Designing an antibody against bacterial adenosylmethionine decarboxylase

An aspartate on a target loop, flanked by charged neighbors, marks the site on bacterial adenosylmethionine decarboxylase where this antibody Fv sits. All structures and outcomes here are computed predictions, not laboratory measurements.

Target sequence: MSRLHLLYDVWMEDRELLKWVAPWPALLRHAAQQSGATVLAEQFHQFEPHGVTGVLLLSESHISVHTWPEEGLAVLDLFTCGSADMARVVGWLREQLCPYQESLTTVERGRTT

Starting design: VH: QVQLLESGGGLVQPGGSLRLSCAASGFTDEPKTMSWVRQAPGKGLEWVSGIYVVIGYAYYADSVKGRFTISRDNSKNTLYLQMNSLRAEDTAVYYCARPNGRLRFPFVGGYWGQGTLVTVSS VL: QSVLTQPPSASGTPGQRVTISCSGSSSFIGRAPISWYQQLPGTAPKLLIYKDNNRPSGVPDRFSGSKSGTSASLAISGLQSEDEADYYCSAFDRDDSTTVFGGGTKLTVL

Predicted structure:
Amino acid sequence: MSRLHLLYDVWMEDRELLKWVAPWPALLRHAAQQSGATVLAEQFHQFEPHGVTGVLLLSESHISVHTWPEEGLAVLDLFTCGSADMARVVGWLREQLCPYQESLTTVERGRTT
Amino acid sequence: QVQLLESGGGLVQPGGSLRLSCAASGFTDEPKTMSWVRQAPGKGLEWVSGIYVVIGYAYYADSVKGRFTISRDNSKNTLYLQMNSLRAEDTAVYYCARPNGRLRFPFVGGYWGQGTLVTVSS
Amino acid sequence: QSVLTQPPSASGTPGQRVTISCSGSSSFIGRAPISWYQQLPGTAPKLLIYKDNNRPSGVPDRFSGSKSGTSASLAISGLQSEDEADYYCSAFDRDDSTTVFGGGTKLTVL
């Protein structure tokens, strides 16, 4: 069983989305729907004066986000025991966030040497 | 044939209200953002409002903030602009606009409607 | 409030090359993708250039865009009578989360 951690970084022109919690719960719930996973819980925190950190717990995975509005940066991590569902999540996020620069790194977890 | 079609313009007194509609047809993709842009007679283009259509997160020019509300009914592919407390300076042709699917930044007008005229006069 | 400044008018004769400038602060125009729009008399705007120098499908290659420092330019080569129109530059202001248009340039083809 593969345990994959996708590290997805996006740089965005619209920094307002990065400043405030308000858009993120709906954005991540819609993203999770692309994988077919059930949302179990969510928790988001508003930094002062700006910035967001949050997590969406899913039935067999999670999605987290942390933002740096001053850099136009959001970093997301997506953990899964199945790879196909998170690729759809990343693709959907790319289309919605309209990044001008992005980076995706996949790391296998719990691999024995 | 892709089309954006604005409607709901007309003559209204200062302090009045109007609701503009923009119906989209013929598109095979969903836009990420949509905008309203206006043009006063003999003047240039002025961006009024924009919205991220899936999450409903909206932005407004300072000149209309608090008076205008943008929204979209995704089931009808229709964008709205509710305009309240109208002033003479709101007199303009109002266009709706959306990006084409290859644009990777917000609120660019790849496709435009024909516009609808709003006249605010006593 | 960020501002994009254009000359109010420009002119040329058929076959010539004309340029229309769009200037702003380096913190705005230097960082934001610039779009250009053509508005023929009595019609809606049409996108000519996006992301500084890209043409959408259907725009002739005699239209080109460039950007350097605090200025962007729209160039029209092989000028034709149907190019007589108003031209607007535009960019998204990432600090205010608003789209800004230049004041427009009326191009006359002599």
């Amino acid at each position: 069983m593969s345990r994959l951690h996708l590290l997805y970084d996006v740089w965005m022109e619209d920094r307002e989305l990065l400043k405030w919690v308000a858009p993120w719960p709906a954005l991540l719930r819609h993203a999770a729907q692309q994988s077919g996973a059930t949302v179990l819980a969510e928790q988001f925190h508003q930094f002062e004066p700006h910035g967001v950190t949050g997590v969406l717990l899913l039935s067999e995975s999670h999605i987290s986000v942390h933002t740096w509005p001053e850099e136009g940066l959001a970093v997301l991590d997506l953990f899964t025991c199945g790879s196909a569902d998170m690729a759809r999540v990343v693709g959907w996020l790319r289309e919605q966030l309209c990044p001008y620069q992005e980076s995706l790194t996949t790391v296998e977890r719990g691999r024995t040497t | 044939q892709v089309q954006l079609l604005e409607s709901g313009g007309g003559l209204v007194q200062p302090g009045g209200s109007l609701r503009l509609s923009c119906a989209a047809s013929g598109f095979t993709d969903e836009p990420k953002t949509m905008s309203w842009v206006r043009q006063a007679p003999g003047k240039g283009l002025e961006w009024v409002s924009g919205i991220y259509v899936v999450i409903g997160y909206a932005y407004y020019a300072d000149s209309v903030k608090g008076r205008f509300t943008i929204s979209r009914d995704n089931s009808k592919n229709t964008l709205y602009l509710q305009m309240n407390s109208l002033r003479a300076e709101d007199t303009a042709v109002y266009y709706c606009a959306r990006p084409n699917g290859r644009l990777r930044f917000p609120f660019v007008g790849g496709y435009w409607g024909q516009g609808t005229l709003v006249t605010v006069s006593s | 409030q960020s501002v994009l400044t254009q000359p109010p008018s420009a002119s040329g004769t058929p076959g010539q090359r004309v340029t229309i400038s769009c200037s702003g602060s380096s913190s705005f125009i230097g960082r934001a993708p610039i779009s250009w729009y053509q508005q023929l008399p009595g019609t809606a705007p049409k996108l000519l250039i996006y992301k500084d120098n890209n043409r959408p499908s259907g725009v002739p290659d005699r239209f080109s865009g460039s950007k350097s420092g605090t200025s962007a330019s729209l160039a029209i080569s092989g000028l034709q009578s149907e190019d007589e129109a108003d031209y607007y530059c535009s960019a998204f202001d990432r600090d205010d989360s608003t789209t800004v248009f230049g004041g427009g340039t009326k191009l006359t083809v002599l």

Numbering runs sequentially along each chain, with no antibody-specific scheme. Antibody residues are labeled heavy or light. Each mutant is built from and compared with the template, the best design so far.

1. Heavy Lys32 in CDR-H1 forms a salt bridge with target Glu95, heavy Val54 in CDR-H2 rests against target His30 and Trp92, and light Arg94 in CDR-L3 lies beside like-charged target Arg15. What happens to predicted binding with heavy Lys32→Met + heavy Val54→Met + light Arg94→Ile? It gets much weaker, and no reliable pose emerges. Losing the salt bridge or crowding Trp92 could be responsible, but the swaps cannot be separated.

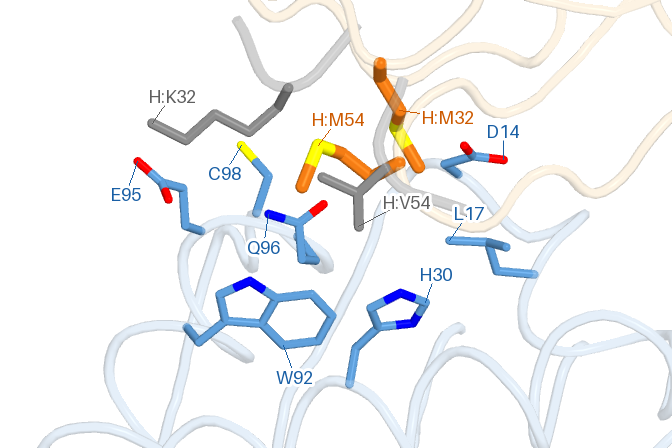
Heavy Lys32→Met and Val54→Met near target His30, Trp92 and Glu95, with old side chains gray, new ones orange and target residues blue. In every panel, a dashed line is a polar contact in that particular model; the description keeps to bonds found in a majority of the models.

2. Heavy Tyr52 and light Ser97 hydrogen-bond to target Asp14, while heavy Tyr57 covers target Leu17 and Pro23. Does heavy Tyr52→His + heavy Tyr57→Arg + light Ser97→Glu help or hurt predicted binding? It hurts badly, leaving the antibody's placement uncertain. Plausibly, the glutamate repels Asp14 and arginine suits the nonpolar patch poorly.

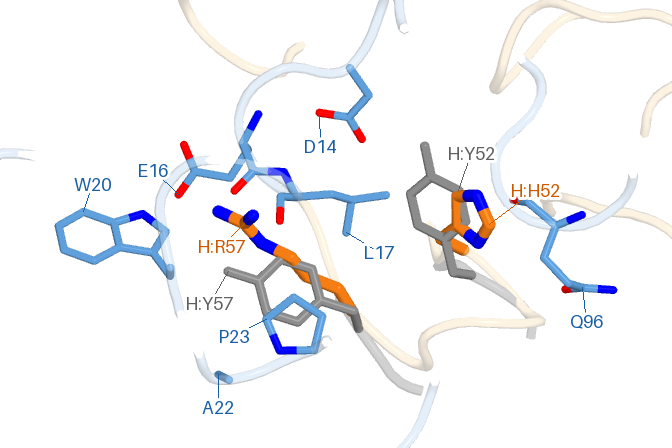
Heavy Tyr57→Arg and Tyr52→His, overlaid on the template's pose, near target Asp14, Leu17 and Pro23.

3. Heavy Tyr57, in CDR-H2, lies across target Leu17 and Pro23. Is it fair to claim that heavy Tyr57→Leu binds better than the template? No, it is predicted to bind far worse, with no dependable pose. This lone swap suggests that hydrophobicity is not enough: the position probably needs tyrosine's broad ring, its hydroxyl or both.

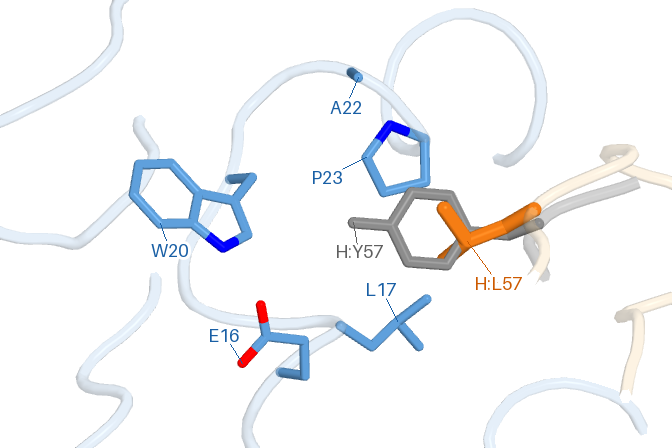
Heavy Tyr57→Leu near target Glu16, Leu17 and Pro23.

4. Heavy Ile55 touches target Ala26 and Leu27, heavy Arg104 pairs with target Glu95, and light Phe92 leans on target Glu13 and Asp14. How does predicted binding respond to heavy Ile55→Trp + heavy Arg104→Phe + light Phe92→Ala? It falls sharply, and no convincing complex forms. Tryptophan may be too bulky against the helix, though the other swaps also remove a charge pair and an aromatic contact.

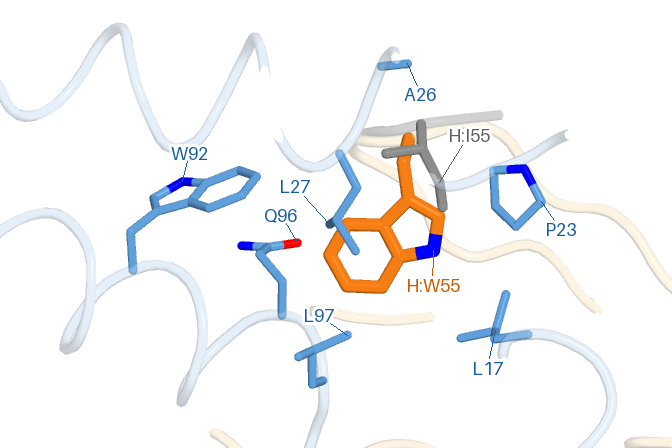
Heavy Ile55→Trp, overlaid on the template's pose, near target Pro23, Ala26 and Leu27.

5. Heavy Lys32 pairs with target Glu95, heavy Phe105 grazes target Cys98, and light Pro33 in CDR-L1 brushes target Glu13. Is heavy Lys32→Arg + heavy Phe105→Val + light Pro33→Phe a help or a hindrance? A help: predicted binding improves, and this mutant becomes the template. Heavy Arg32 lies against target Gln96 and Cys98, light Phe33 reaches target Glu13 and Tyr100, and heavy Val105 makes no stable contact. Broader packing likely contributes, though no single swap can take the credit.

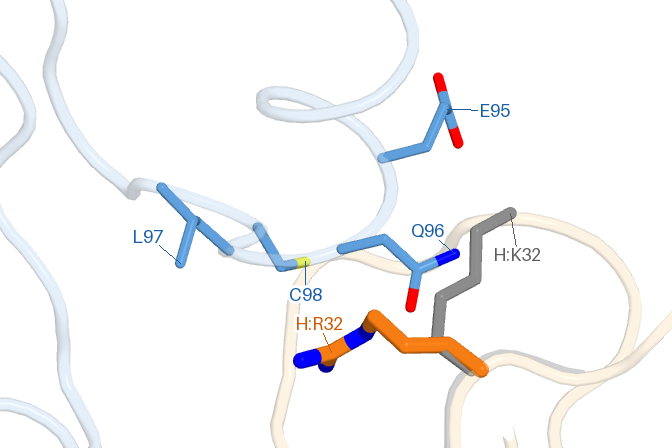
Heavy Lys32→Arg near target Glu95, Gln96 and Cys98.

6. Heavy Tyr59 hydrogen-bonds to target Asp14, heavy Pro106 touches target Glu13, and light Arg94 now bridges to that glutamate. Would you agree that heavy Tyr59→Asn + heavy Pro106→His + light Arg94→Asn beats the template? The prediction disagrees: it binds worse. The pose shifts, with heavy Asn59 bonding to target Glu16 and light Asn94 making a backbone hydrogen bond with target Lys19. Light Phe92 and Ser97 also lose their hold on Asp14, which the new contacts apparently cannot offset.

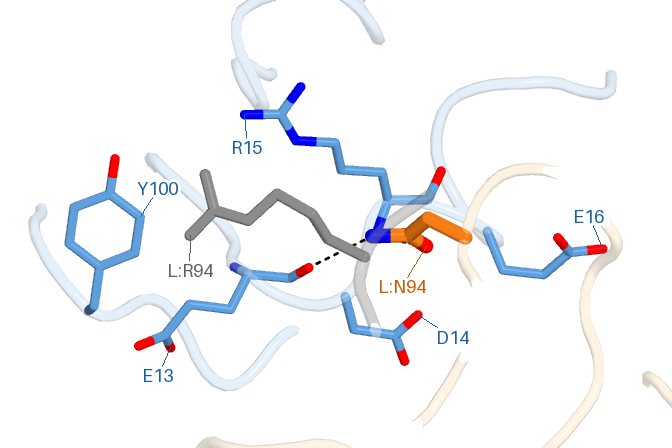
Light Arg94→Asn near target Glu13, Arg15 and Glu16.

7. Heavy Arg102 in CDR-H3 forms a salt bridge with target Glu95. What does heavy Arg102→Glu do to predicted binding? It improves it, giving a new template. The glutamate has no lasting target contact, but heavy Ile55 gains packing against target Pro23 and Ala26. The antibody may settle better onto that helix, although the contacts do not explain why reversing the charge helps.

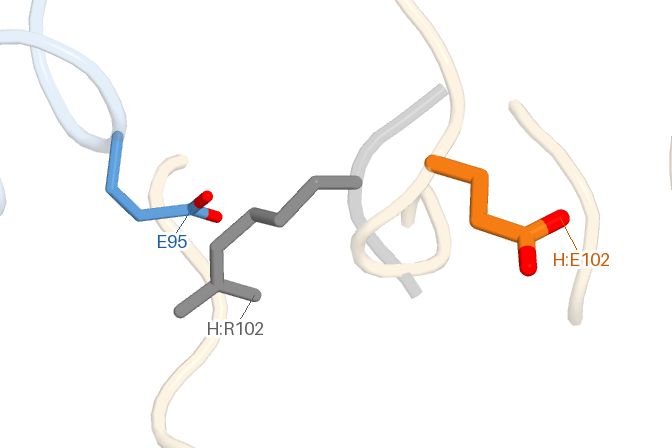
Heavy Arg102→Glu near target Glu95.

8. Heavy Tyr57 covers target Leu17 and Pro23, heavy Phe107 skims target Asp14, and light Arg94 adjoins target Arg15. Does heavy Tyr57→Asn + heavy Phe107→Leu + light Arg94→Ser strengthen or weaken modelled binding? It weakens it greatly, and no trustworthy pose remains. Losing the tyrosine is the likeliest cause, given mutant 3.

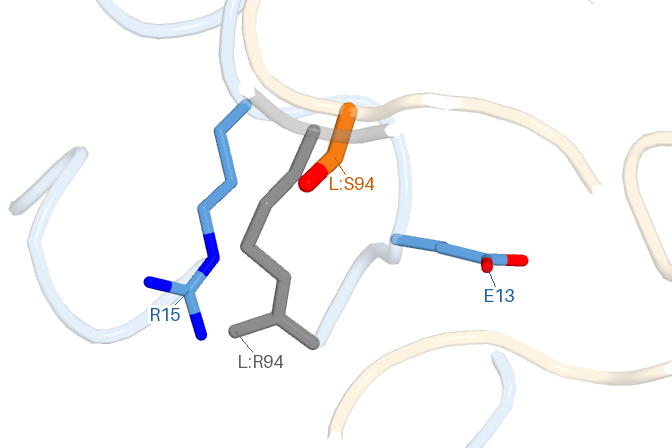
Light Arg94→Ser near target Glu13 and Arg15.

9. Heavy Arg32 now bridges to target Glu95, heavy Tyr57 meets target Leu17 and Pro23, and light Phe33 lies on target Glu13 and Tyr100. True or false: heavy Arg32→Tyr + heavy Tyr57→Met + light Phe33→Lys is the better binder? False, it is predicted to be far worse. Heavy Met57 keeps both contacts, but the salt bridge disappears, light Lys33 only grazes its partners, and heavy Tyr59 loses its bond to target Asp14. Flexible chains may be poor substitutes for these rings.

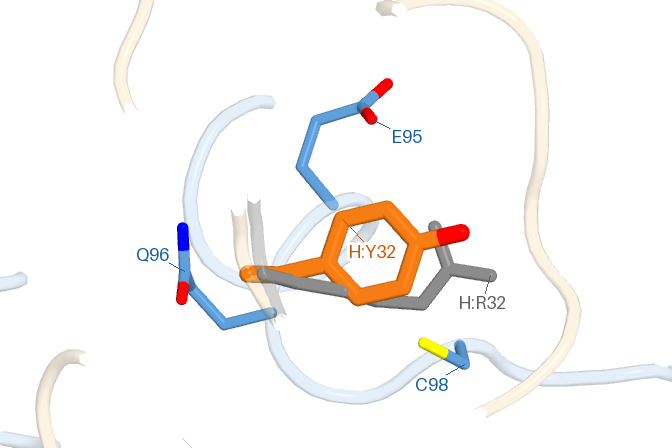
Heavy Arg32→Tyr near target Glu95, Gln96 and Cys98.

10. Heavy Tyr52 bonds to target Asp14 and touches target Leu17, light Ala32 has no stable contact, and light Arg94 sits against target Arg15. Where does heavy Tyr52→Phe + light Ala32→Asp + light Arg94→Ile take predicted binding? Steeply down. Heavy Phe52 keeps Leu17 but cannot bond to Asp14, and light Asp32 finds no partner. Light Ile94 still touches Arg15 and adds a backbone hydrogen bond with target Lys19. Losing the tyrosine hydroxyl may outweigh any relief of charge repulsion.

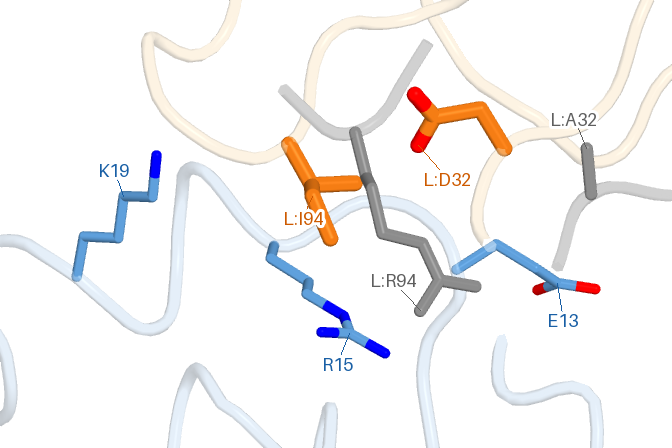
Light Arg94→Ile and Ala32→Asp near target Glu13, Arg15 and Lys19.

11. Heavy Arg32 pairs with target Glu95 and rests on target Gln96 and Cys98. Does heavy Arg32→Ile help or hurt? Neither: predicted binding is about equal, and the template stays. Isoleucine packs against Glu95 and Gln96, suggesting that packing here can stand in for the salt bridge.

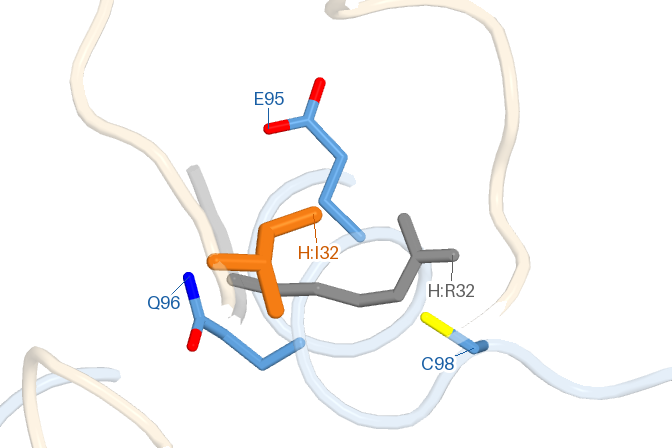
Heavy Arg32→Ile near target Glu95, Gln96 and Cys98.

12. Heavy Val54 nestles against target His30 and Trp92, while heavy Phe107 and light Lys51 lightly touch target Asp14 and Tyr100, respectively. Does the claim hold that heavy Val54→Gly + heavy Phe107→Trp + light Lys51→Ser outdoes the template? No, its predicted binding is far worse. Glycine scarcely reaches the old partners, the other new residues lack stable contacts, and heavy Tyr59 loses its bond to Asp14. A gap beside Trp92 probably contributes.

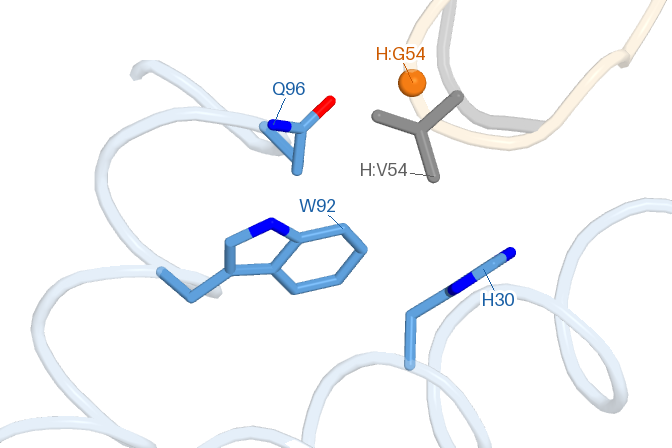
Heavy Val54→Gly near target His30, Trp92 and Gln96.

13. Heavy Tyr52 and Phe107 touch target Asp14, the former through a hydrogen bond, and heavy Tyr57 covers target Leu17 and Pro23. What becomes of predicted binding with heavy Tyr52→Glu + heavy Tyr57→Met + heavy Phe107→Leu? It drops heavily, with no credible pose. Glutamate would likely repel Asp14, compounding the loss of the ring at heavy position 57.

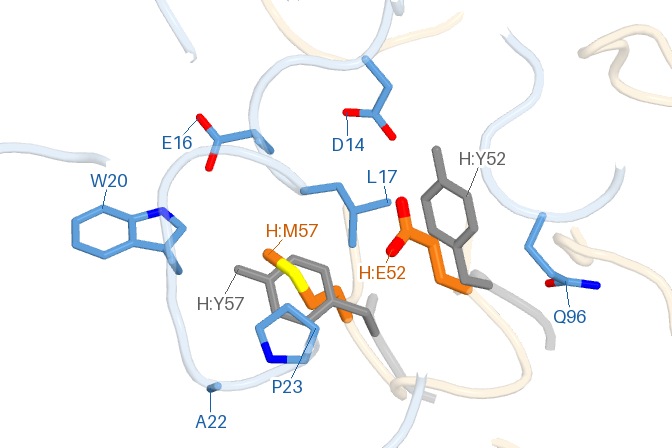
Heavy Tyr57→Met and Tyr52→Glu near target Asp14, Leu17 and Pro23.

14. Heavy Tyr52 engages target Asp14 and Leu17, heavy Ile55 rests on target Pro23, Ala26 and Leu27, and light Arg31 has no lasting contact. Does heavy Tyr52→Arg + heavy Ile55→Val + light Arg31→Gly hurt or help predicted binding? It helps, and this mutant becomes the template. Heavy Arg52 forms a salt bridge with Asp14, keeps Leu17 and hydrogen-bonds to the backbone of target Gln96. Heavy Val55 preserves the helix contacts, while light Gly31 stays clear. Arginine's charge and reach plausibly explain the gain, though that swap is not tested alone.

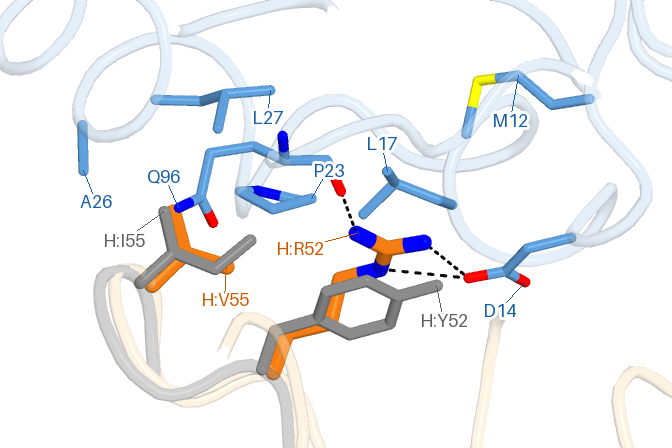
Heavy Tyr52→Arg and Ile55→Val near target Asp14, Leu17, Leu27 and Gln96.

Mutant 14 is the best design overall, carrying forward the swaps of mutants 5 and 7 with its own. Its modelled interface is confident, and it is predicted to bind far better than the start.

Final design: VH: QVQLLESGGGLVQPGGSLRLSCAASGFTDEPRTMSWVRQAPGKGLEWVSGIRVVVGYAYYADSVKGRFTISRDNSKNTLYLQMNSLRAEDTAVYYCARPNGELRVPFVGGYWGQGTLVTVSS VL: QSVLTQPPSASGTPGQRVTISCSGSSSFIGGAFISWYQQLPGTAPKLLIYKDNNRPSGVPDRFSGSKSGTSASLAISGLQSEDEADYYCSAFDRDDSTTVFGGGTKLTVL

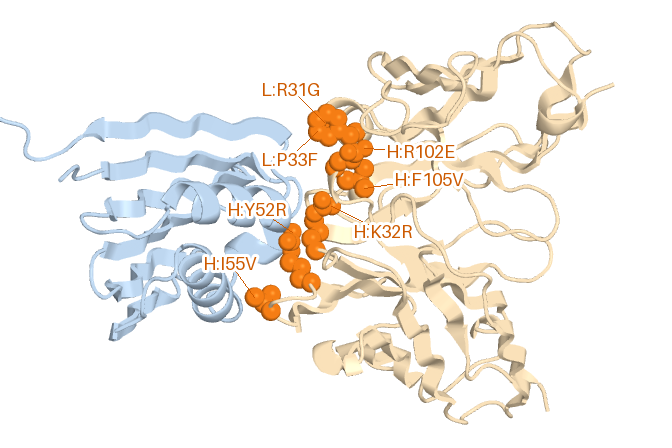
The final complex, with the target pale blue, the antibody pale orange and side chains that differ from the start shown as orange spheres.

What does this target want from a binder? The predictions favor surrounding target Asp14 with hydrogen-bond donors: arginine at heavy 52, tyrosine at heavy 59 and serine at light 97. They favor tyrosine at heavy 57, against target Glu16 and Pro23, and compact branched side chains at heavy 54 and 55, against the helices. Phenylalanines at light 33 and 92 cover target Glu13, while light Asp95 pairs with target Arg15. Heavy Arg104 bridges to target Glu102, heavy 32 accepts arginine or isoleucine, and heavy 102 does better with glutamate than arginine.

The clearest thing to avoid is replacing heavy Tyr57. On the weaker evidence of combined swaps, the predictions also disfavor acids facing Asp14, removing its hydrogen-bond partners, and large size changes at heavy 54 or 55.